Our target is a DUF305 domain-containing protein from Actinomycetota.

Here is its sequence: MRASARARRRGAALAGACALTLSVALAGWGQDETESYCAEVSARQDELAGHLDEGGPDALLRALPVLEDLGEEAPGDLADEWHQVLGRLRALDSALREAGVDPASYDREEPPGDLSGAQRSAIDGAAGELVSERTAEAMAGLEQQARDVCKTPLVP

And here is the starting minibinder: MKLLLALLRIFLQFEDDYEGEESEELYRFMARRAENIGDDEEELREYERELRIFRDILRKYSR

This is the structural model for those sequences.
């Protein structure tokens, strides 16, 4: 049970005679990837909801650091879903940064005058790949898994 | 709902060039999801409101 990952803590050598050793040893027994992930979902869900409830065109981009933390904790059976969501969202974030575009103030009908055709095409292409059935399906799966397995909504 | 709603808002903000059939398939997927995902009536109504905006845009630019 994830013992191989816990074995990487071999430097602790049970000489972990620090005051926390007693508690740490007990806590280590529940190193289920799913349990850790669900704990992170519960810990970050209000922050995630706050970004999305505030709204605006950059809501997902503002939430990206939280989404990345969740993806890092995700068990392997969610890896494809998180890879799809994060990969596409990172691509849009990168296209905007490379163009020097502030997503909160971007107006597609009046884009910055110094935005090149290639930069606009990169933003449009990244947005189109992000907003796809595949990403929507991945997001729906992540939401359903949180409800079914973590017993809490991913985004309350 | 909120993730899918936020995804839709990115589309409405950044995308202004569609392939009509692909966008219509995405619309149908998102509309079908509303039937299967949410029990929260208020979130469902907000999601359906944004879906209608999406549909109206598709109709305006596809026809």
């Amino acid at each position: 049970m994830r013992a191989s990952a816990r074995a990487r803590r071999r430097g602790a050598a049970l000489a972990g005679a620090c005051a926390l050793t007693l508690s740490v040893a007990l806590a280590g027994w529940g190193q289920d990837e799913t349990e850790s992930y669900c704990a992170e979902v519960s810990a970050r869900q209000d922050e995630l909801a706050g970004h999305l409830d505030e709204g605006g065109p950059d809501a997902l981009l503002r939430a990206l650091p939280v989404l990345e933390d969740l993806g890092e904790e995700a068990p392997g059976d969610l890896a494809d879903e998180w890879h799809q969501v994060l990969g596409r969202l990172r691509a849009l974030d990168s296209a905007l940064r490379e163009a020097g575009v502030d997503p909160a103030s971007y107006d597609r009908e009046e884009p910055p005058g110094d935005l090149s055709g290639a930069q606009r095409s990169a933003i449009d292409g990244a947005a189109g790949e992000l907003v796809s059935e595949r990403t929507a399906e991945a997001m729906a799966g992540l939401e359903q898994q949180a409800r079914d397995v973590c017993k809490t909504p991913l985004v309350p | 709902m909120k993730l899918l709603l936020a995804l839709l808002r990115i589309f409405l903000q950044f995308e202004d060039d569609y392939e009509g059939e692909e966008s219509e398939e995405l619309y149908r997927f998102m509309a079908r999801r509303a039937e299967n995902i949410g029990d929260d009536e208020e979130e469902l109504r907000e999601y359906e409101r944004e879906l209608r905006i999406f549909r109206d845009i598709l109709r305006k630019y596809s026809r």

Every structure and outcome we discuss is predicted by computation rather than measured.

## Variant 1

If we make M1R+L7V+F29R, binding is predicted to be poorer. In the starting binder, Leu7 nestles among the target's Leu60, Leu130, Val131 and Met139, while Phe29 covers its Ala136. Valine may underfill that hydrophobic site, but the variant cannot be placed reliably, so we keep the starting design.

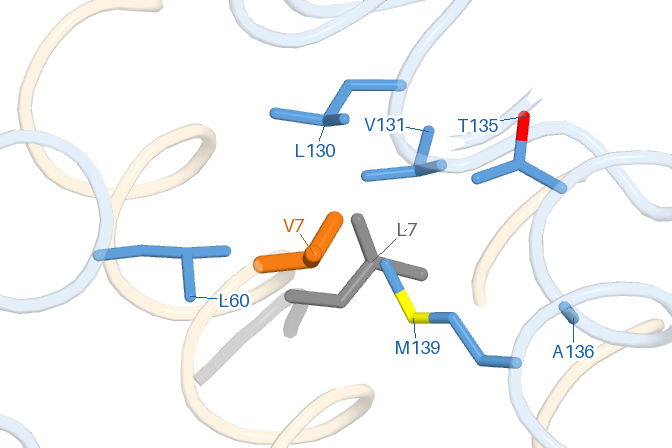
L7V, with the old side chain gray, the new one orange, and target residues including Leu60, Leu130 and Met139 blue. These views use one predicted model apiece and draw its polar contacts as dashes; the discussion ignores those that don't recur across predictions.

## Variant 2

Bearing Q13V+D17K, the binder is predicted to bind about as strongly, and we leave both behind. Valine gives up a hydrogen bond to the backbone of target Tyr106 but rests against that residue instead, perhaps an even trade. Binder Lys17 finds no lasting partner.

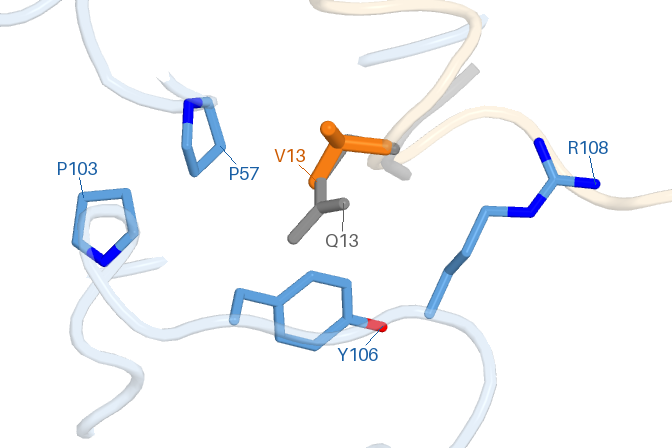
Q13V beside target Pro57 and Tyr106.

## Variant 3

Introduced into the binder, L12A+L26G+F29L gives a much lower predicted affinity. Leu26 and Phe29, on the binder's second helix, originally cover target Val131, Ser132 and Ala136. Smaller residues may uncover that surface, and glycine may loosen the helix, though we have no trustworthy complex to check.

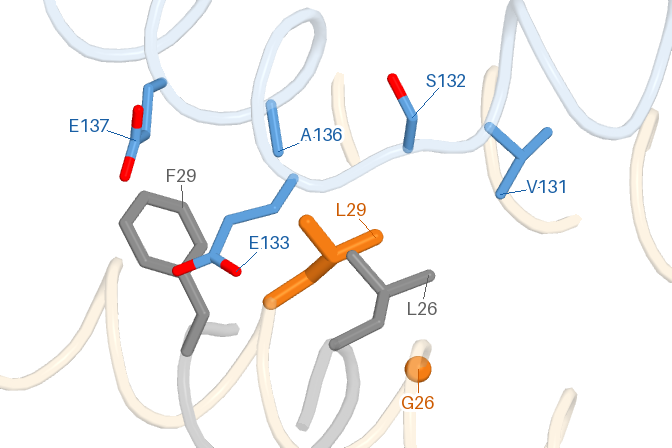
F29L+L26G near target Val131, Ser132 and Ala136.

## Variant 4

If we make A6G+E24I+R33Q, binding is expected to improve, and this becomes the best design so far. Binder Gly6 only grazes target Leu60, where alanine sat snugly. Its Ile24 makes no steady contact, and Gln33, like the arginine, skims target Ala140.

The gains lie elsewhere, including hydrogen bonds from binder Gln13 to the backbone of target Pro103, and from the binder's Glu15 backbone to target Arg108. Perhaps the binder settles differently, but we cannot credit any one replacement.

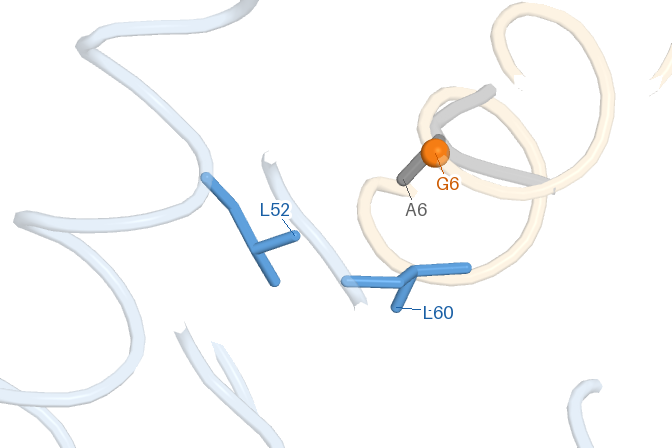
A6G beside target Leu52 and Leu60.

## Variant 5

Carrying K2R+I10M+F11W, the binder shows little change in modelled strength, so we stay with variant 4. Its Arg2 keeps the salt bridge to target Asp53, and Trp11, like phenylalanine, leans on target Val131. Binder Met10 trades the target's Leu92 and Val131 for Leu61. Preserving charge and hydrophobic character seems to be tolerated here.

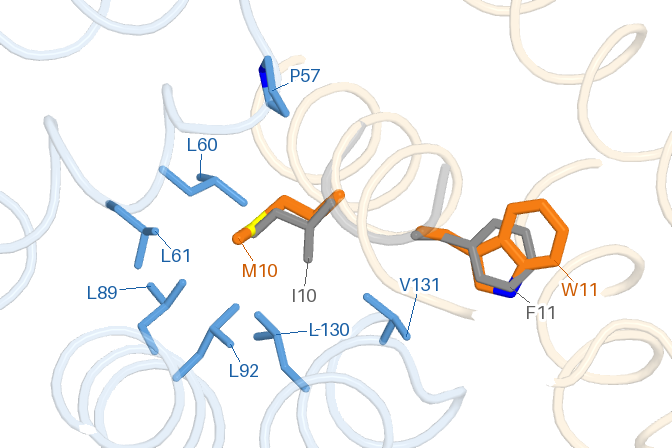
I10M+F11W among target Leu60, Leu61, Leu92 and Val131.

## Variant 6

With M1K+K2V+L7M, predicted affinity falls sharply. Binder Lys2 had paired with target Asp53 and lain along its Leu52, Val155 and Pro156. Valine cannot supply that charge, and methionine may fit the binder's Leu7 site less well. Without a dependable pose, both remain guesses.

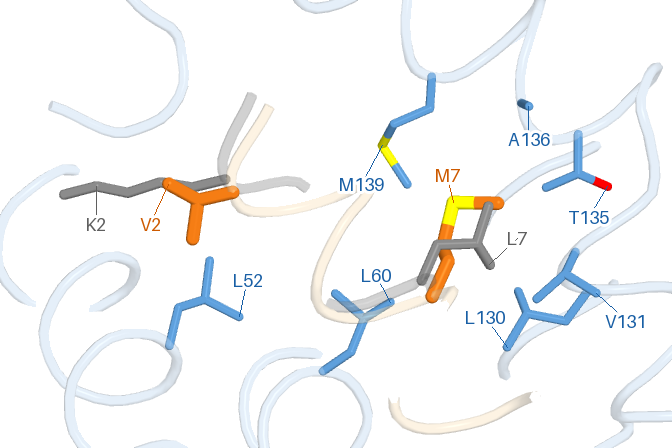
L7M+K2V with target Leu52, Leu60, Leu130 and Met139.

## Variant 7

If we make F14V+R32G+Q33L, binding is predicted to be far poorer. Binder Phe14 reaches into a pocket formed by target Leu96, Pro103, Tyr106 and Ile123. Valine loses all of that and meets target Ala127 instead. The vacated pocket is the likeliest cause, since binder Arg32 and Gln33 had only glancing contacts.

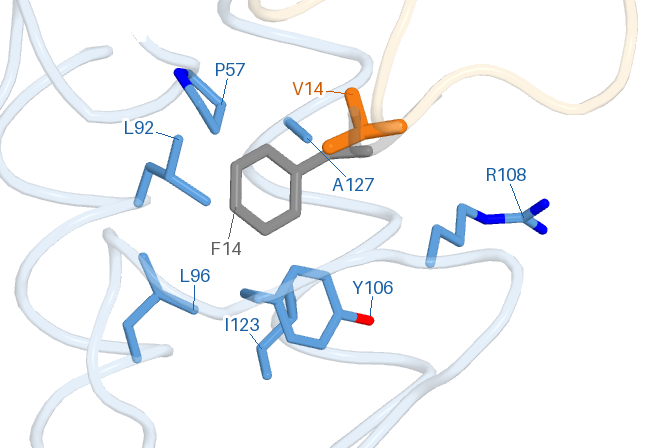
F14V among target Leu96, Tyr106, Ile123 and Ala127.

## Variant 8

Bearing M1N+G6L+E25Y, the binder is expected to bind less strongly. Its Leu6 now presses against target Leu52 and Leu60, and Tyr25 hydrogen-bonds to target Glu137. Yet binder residue 1 loses its hydrogen bond to target Glu143, and Lys2 its salt bridge. Bulk at position 6 may nudge the first helix out of place.

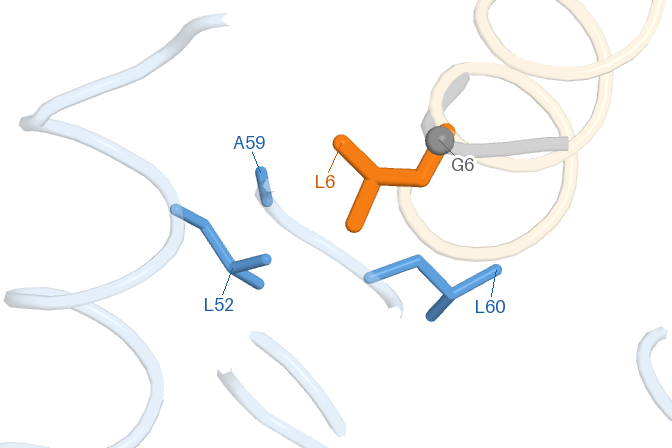
G6L against target Leu52, Ala59 and Leu60.

## Variant 9

Introducing L4V+D16Q+L26W severely compromises the computed affinity. Binder Leu4 had rested on target Ala136 and Met139, and Leu26 on target Val131. Valine may be too short and tryptophan too large, but the variant's placement is too uncertain to tell.

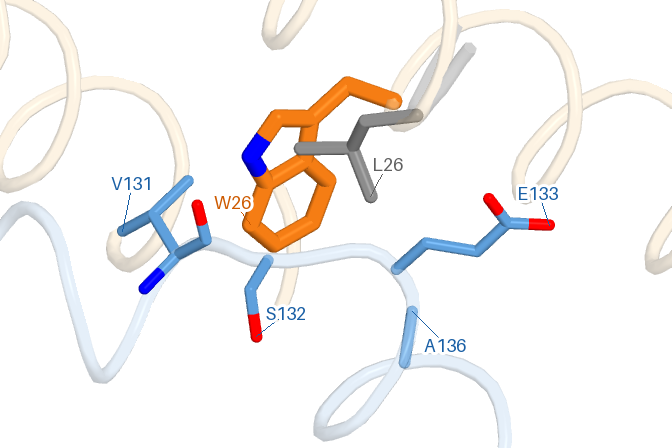
L26W, overlaid on the earlier design's pose, near target Val131, Ser132 and Glu133.

## Variant 10

If K2E+L3I+L4F goes in, we expect much weaker binding. Binder Glu2 puts a negative charge beside target Asp53, turning attraction into likely repulsion. Meanwhile, binder Ile3 loses target Val155, and Phe4 shifts from target Ala136 to Ala140. The charge reversal is a natural suspect, though it is not tested alone.

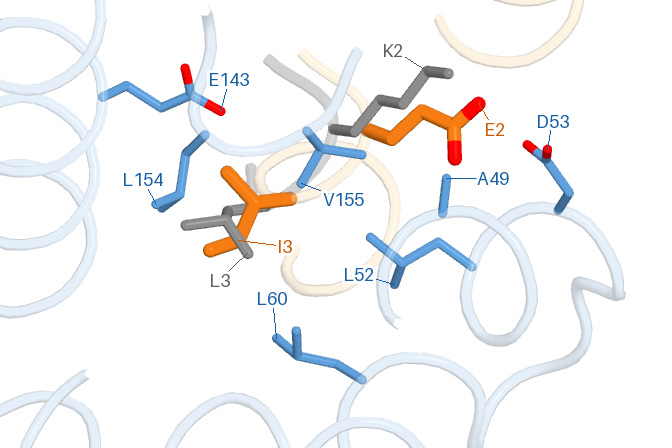
L3I+K2E near target Asp53, Glu143 and Val155.

## Variant 11

With Q13E+Y61R, the binder is predicted to hold the target less tightly. Its Gln13 had hydrogen-bonded to the backbone of target Pro103 and Tyr106. Glutamate cannot donate to backbone carbonyls, and those bonds disappear. Since valine was tolerated here earlier, the negative charge may matter more than the missing bonds. Binder position 61 stays off the interface.

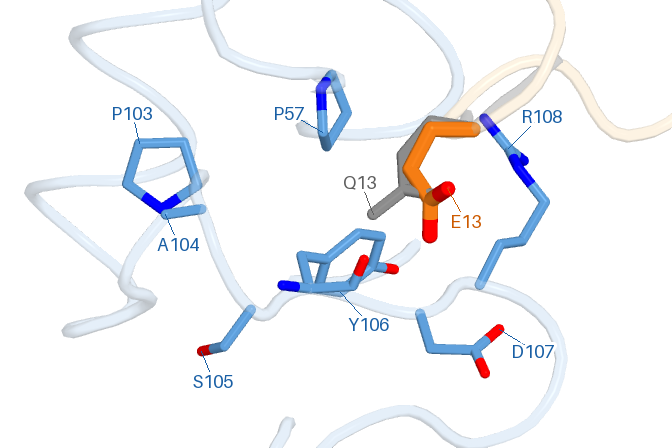
Q13E beside target Pro57, Pro103 and Tyr106.

## Variant 12

Introduced together, M1S+Q13H improves predicted affinity, giving us a new best design so far. Binder Ser1 hydrogen-bonds to target Glu143, as methionine did through its backbone. Binder His13 keeps glutamine's bonds to target Pro103 and Tyr106, and its own backbone adds one to target Arg108. Either replacement could be responsible.

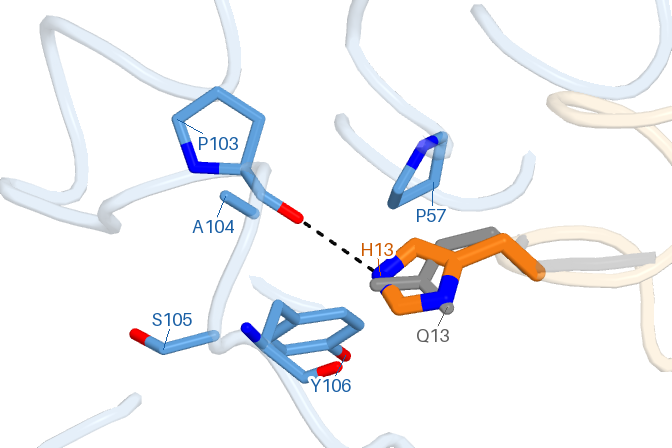
Q13H beside target Pro57, Pro103 and Tyr106.

## Variant 13

If we make L4D+R9W+L44H, modelled binding is far poorer. Binder Asp4 largely lets go of target Ala136 and Met139, a nonpolar patch that probably suits a carboxylate badly. Binder Trp9 does settle against target Gly55, Gly56 and Ala59, without rescuing the variant, while His44 has no steady partner.

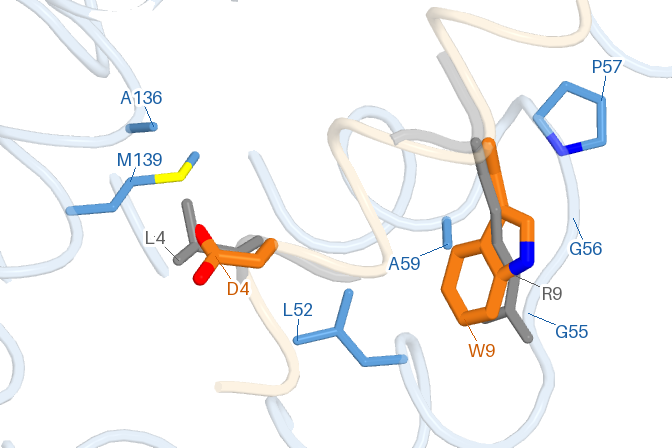
R9W+L4D with target Gly55, Gly56, Ala136 and Met139.

## Variant 14

Bearing H13R+E22F+E25K, the binder is predicted to bind more strongly, and we carry all three forward. Its Arg13 hydrogen-bonds to the backbone of target Ala104 and Tyr106. Binder Phe22 covers target Val131 and Ser132, where glutamate had no lasting contact, and Lys25 removes a like-charge pairing with target Glu133. Each is chemically plausible, and we cannot separate their contributions.

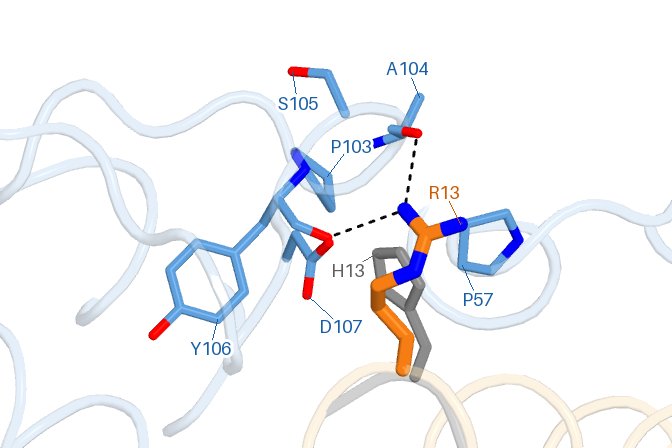
H13R beside target Pro57, Ala104 and Tyr106.

## Variant 15

Put into this design, R13H+D17L greatly lowers the computed affinity. Histidine still touches target Pro57 but makes none of arginine's hydrogen bonds, and binder position 17 remains out of contact. Remember, though, that histidine did bond to that target loop in variant 12. Context seems to matter, and the contacts do not fully explain so large a drop.

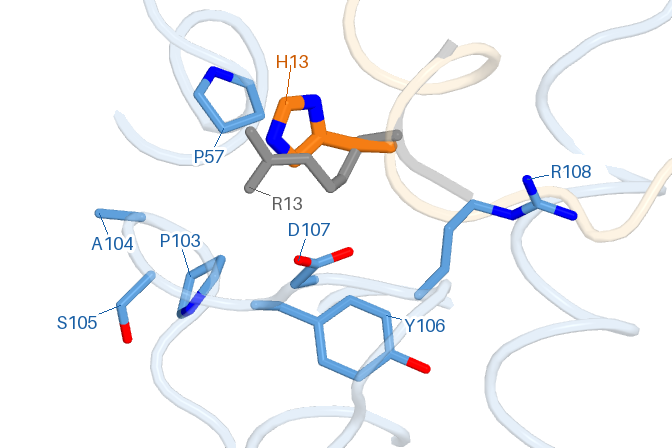
R13H near target Pro57, Ala104 and Tyr106.

## Variant 16

If we make R9Q+D16E+R28E, binding is expected to be much poorer. Binder Asp16 had a salt bridge with target Arg108, which the longer glutamate hardly engages. Binder Gln9 leaves target Gly55 but hydrogen-bonds to Gly56, and binder Glu28 makes no steady contact. The lost bridge may contribute, as may the added negative charge.

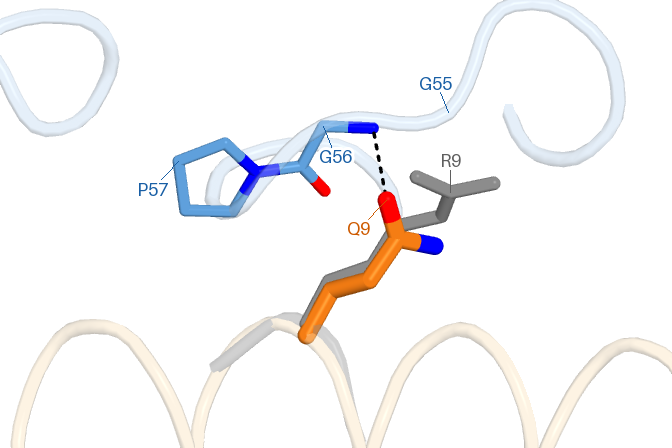
R9Q beside target Gly55, Gly56 and Pro57.

## Variant 17

Carrying L4D+G6A, the binder has far weaker predicted binding. Its Ala6 regains contact with target Leu60, but Asp4 again gives up leucine's hold on target Ala136 and Met139. Both variants containing L4D fare badly, which suggests that position needs a hydrophobic side chain.

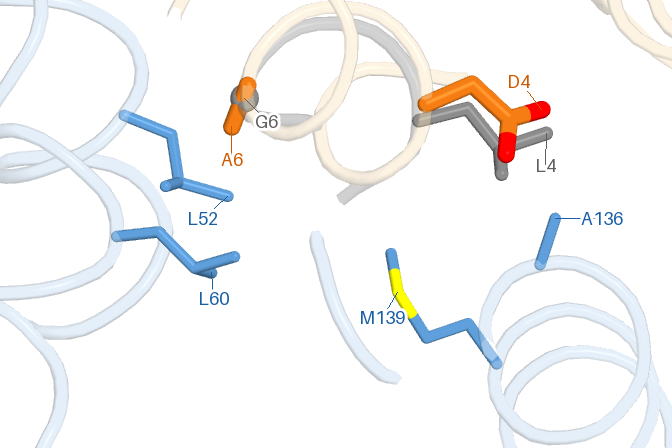
L4D+G6A with target Leu60, Ala136 and Met139.

## Variant 18

With F14Y+D16R+I37V, modelled affinity drops steeply. Binder Tyr14 stays in the pocket and adds a hydrogen bond to the backbone of target Pro103, while Val37 still meets target Arg147. Binder Arg16, however, replaces the salt bridge to target Arg108 with contact between positive side chains. That may be the cost, although burying tyrosine's hydroxyl could also hurt.

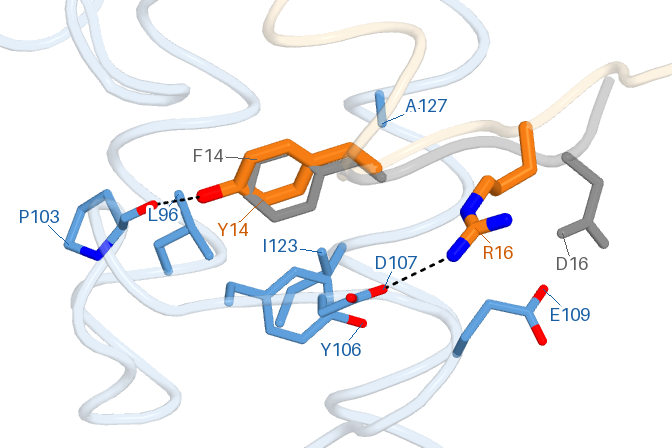
F14Y+D16R near target Leu96, Pro103, Tyr106 and Glu109.

## Variant 19

If we make R9E+I10T+F29W, binding is predicted to be far poorer. Binder Ile10 had been tucked among target Leu60, Leu92, Leu130 and Val131, where a smaller, polar threonine should fit poorly. But the other replacements also alter interface residues, and no reliable complex emerges to settle the cause.

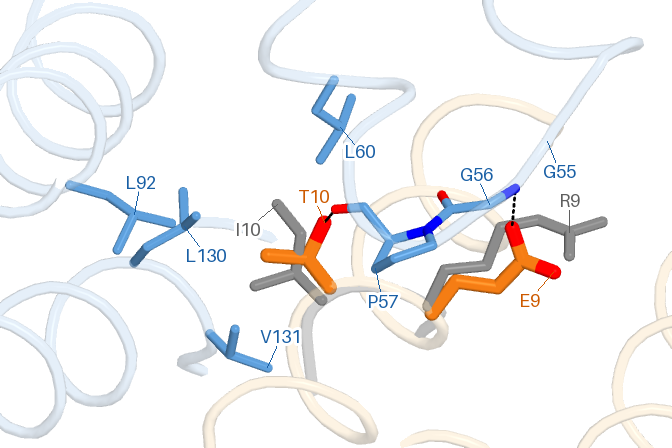
I10T+R9E with target Gly55, Gly56, Leu60 and Leu130.

## What this target wants

The best design overall is variant 14, predicted to bind far better than the start and carrying M1S+A6G+Q13R+E22F+E24I+E25K+R33Q.

Here is its sequence: SKLLLGLLRIFLRFEDDYEGEFSIKLYRFMARQAENIGDDEEELREYERELRIFRDILRKYSR

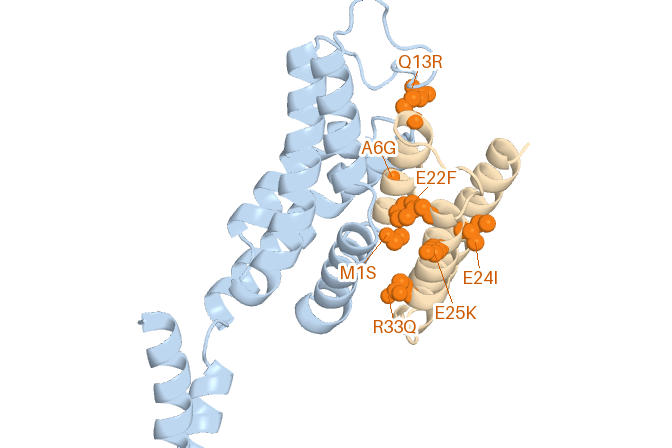
The final complex, with the target pale blue, the binder pale orange, and side chains that differ from the start as orange spheres.

So what do the predictions favor, remembering that the replacements always come in groups? First, a hydrophobic face on the binder's first helix. Its Leu3, Leu4, Leu7 and Ile10 cover the target around Leu60, Leu130 and Met139, and its Phe14 fills the pocket by target Leu96 and Tyr106. The binder's Phe22 and Phe29 extend that face, and position 6 seems best kept small.

Second, they favor matched polar groups around the edge: a positive residue at binder position 2 for target Asp53, aspartate at 16 for target Arg108, and a hydrogen-bond donor at 13 for the backbone around target Tyr106.

They disfavor negative charge at binder positions 2, 4 and 13, positive charge at 16, and shrinking the large hydrophobic side chains that anchor the interface.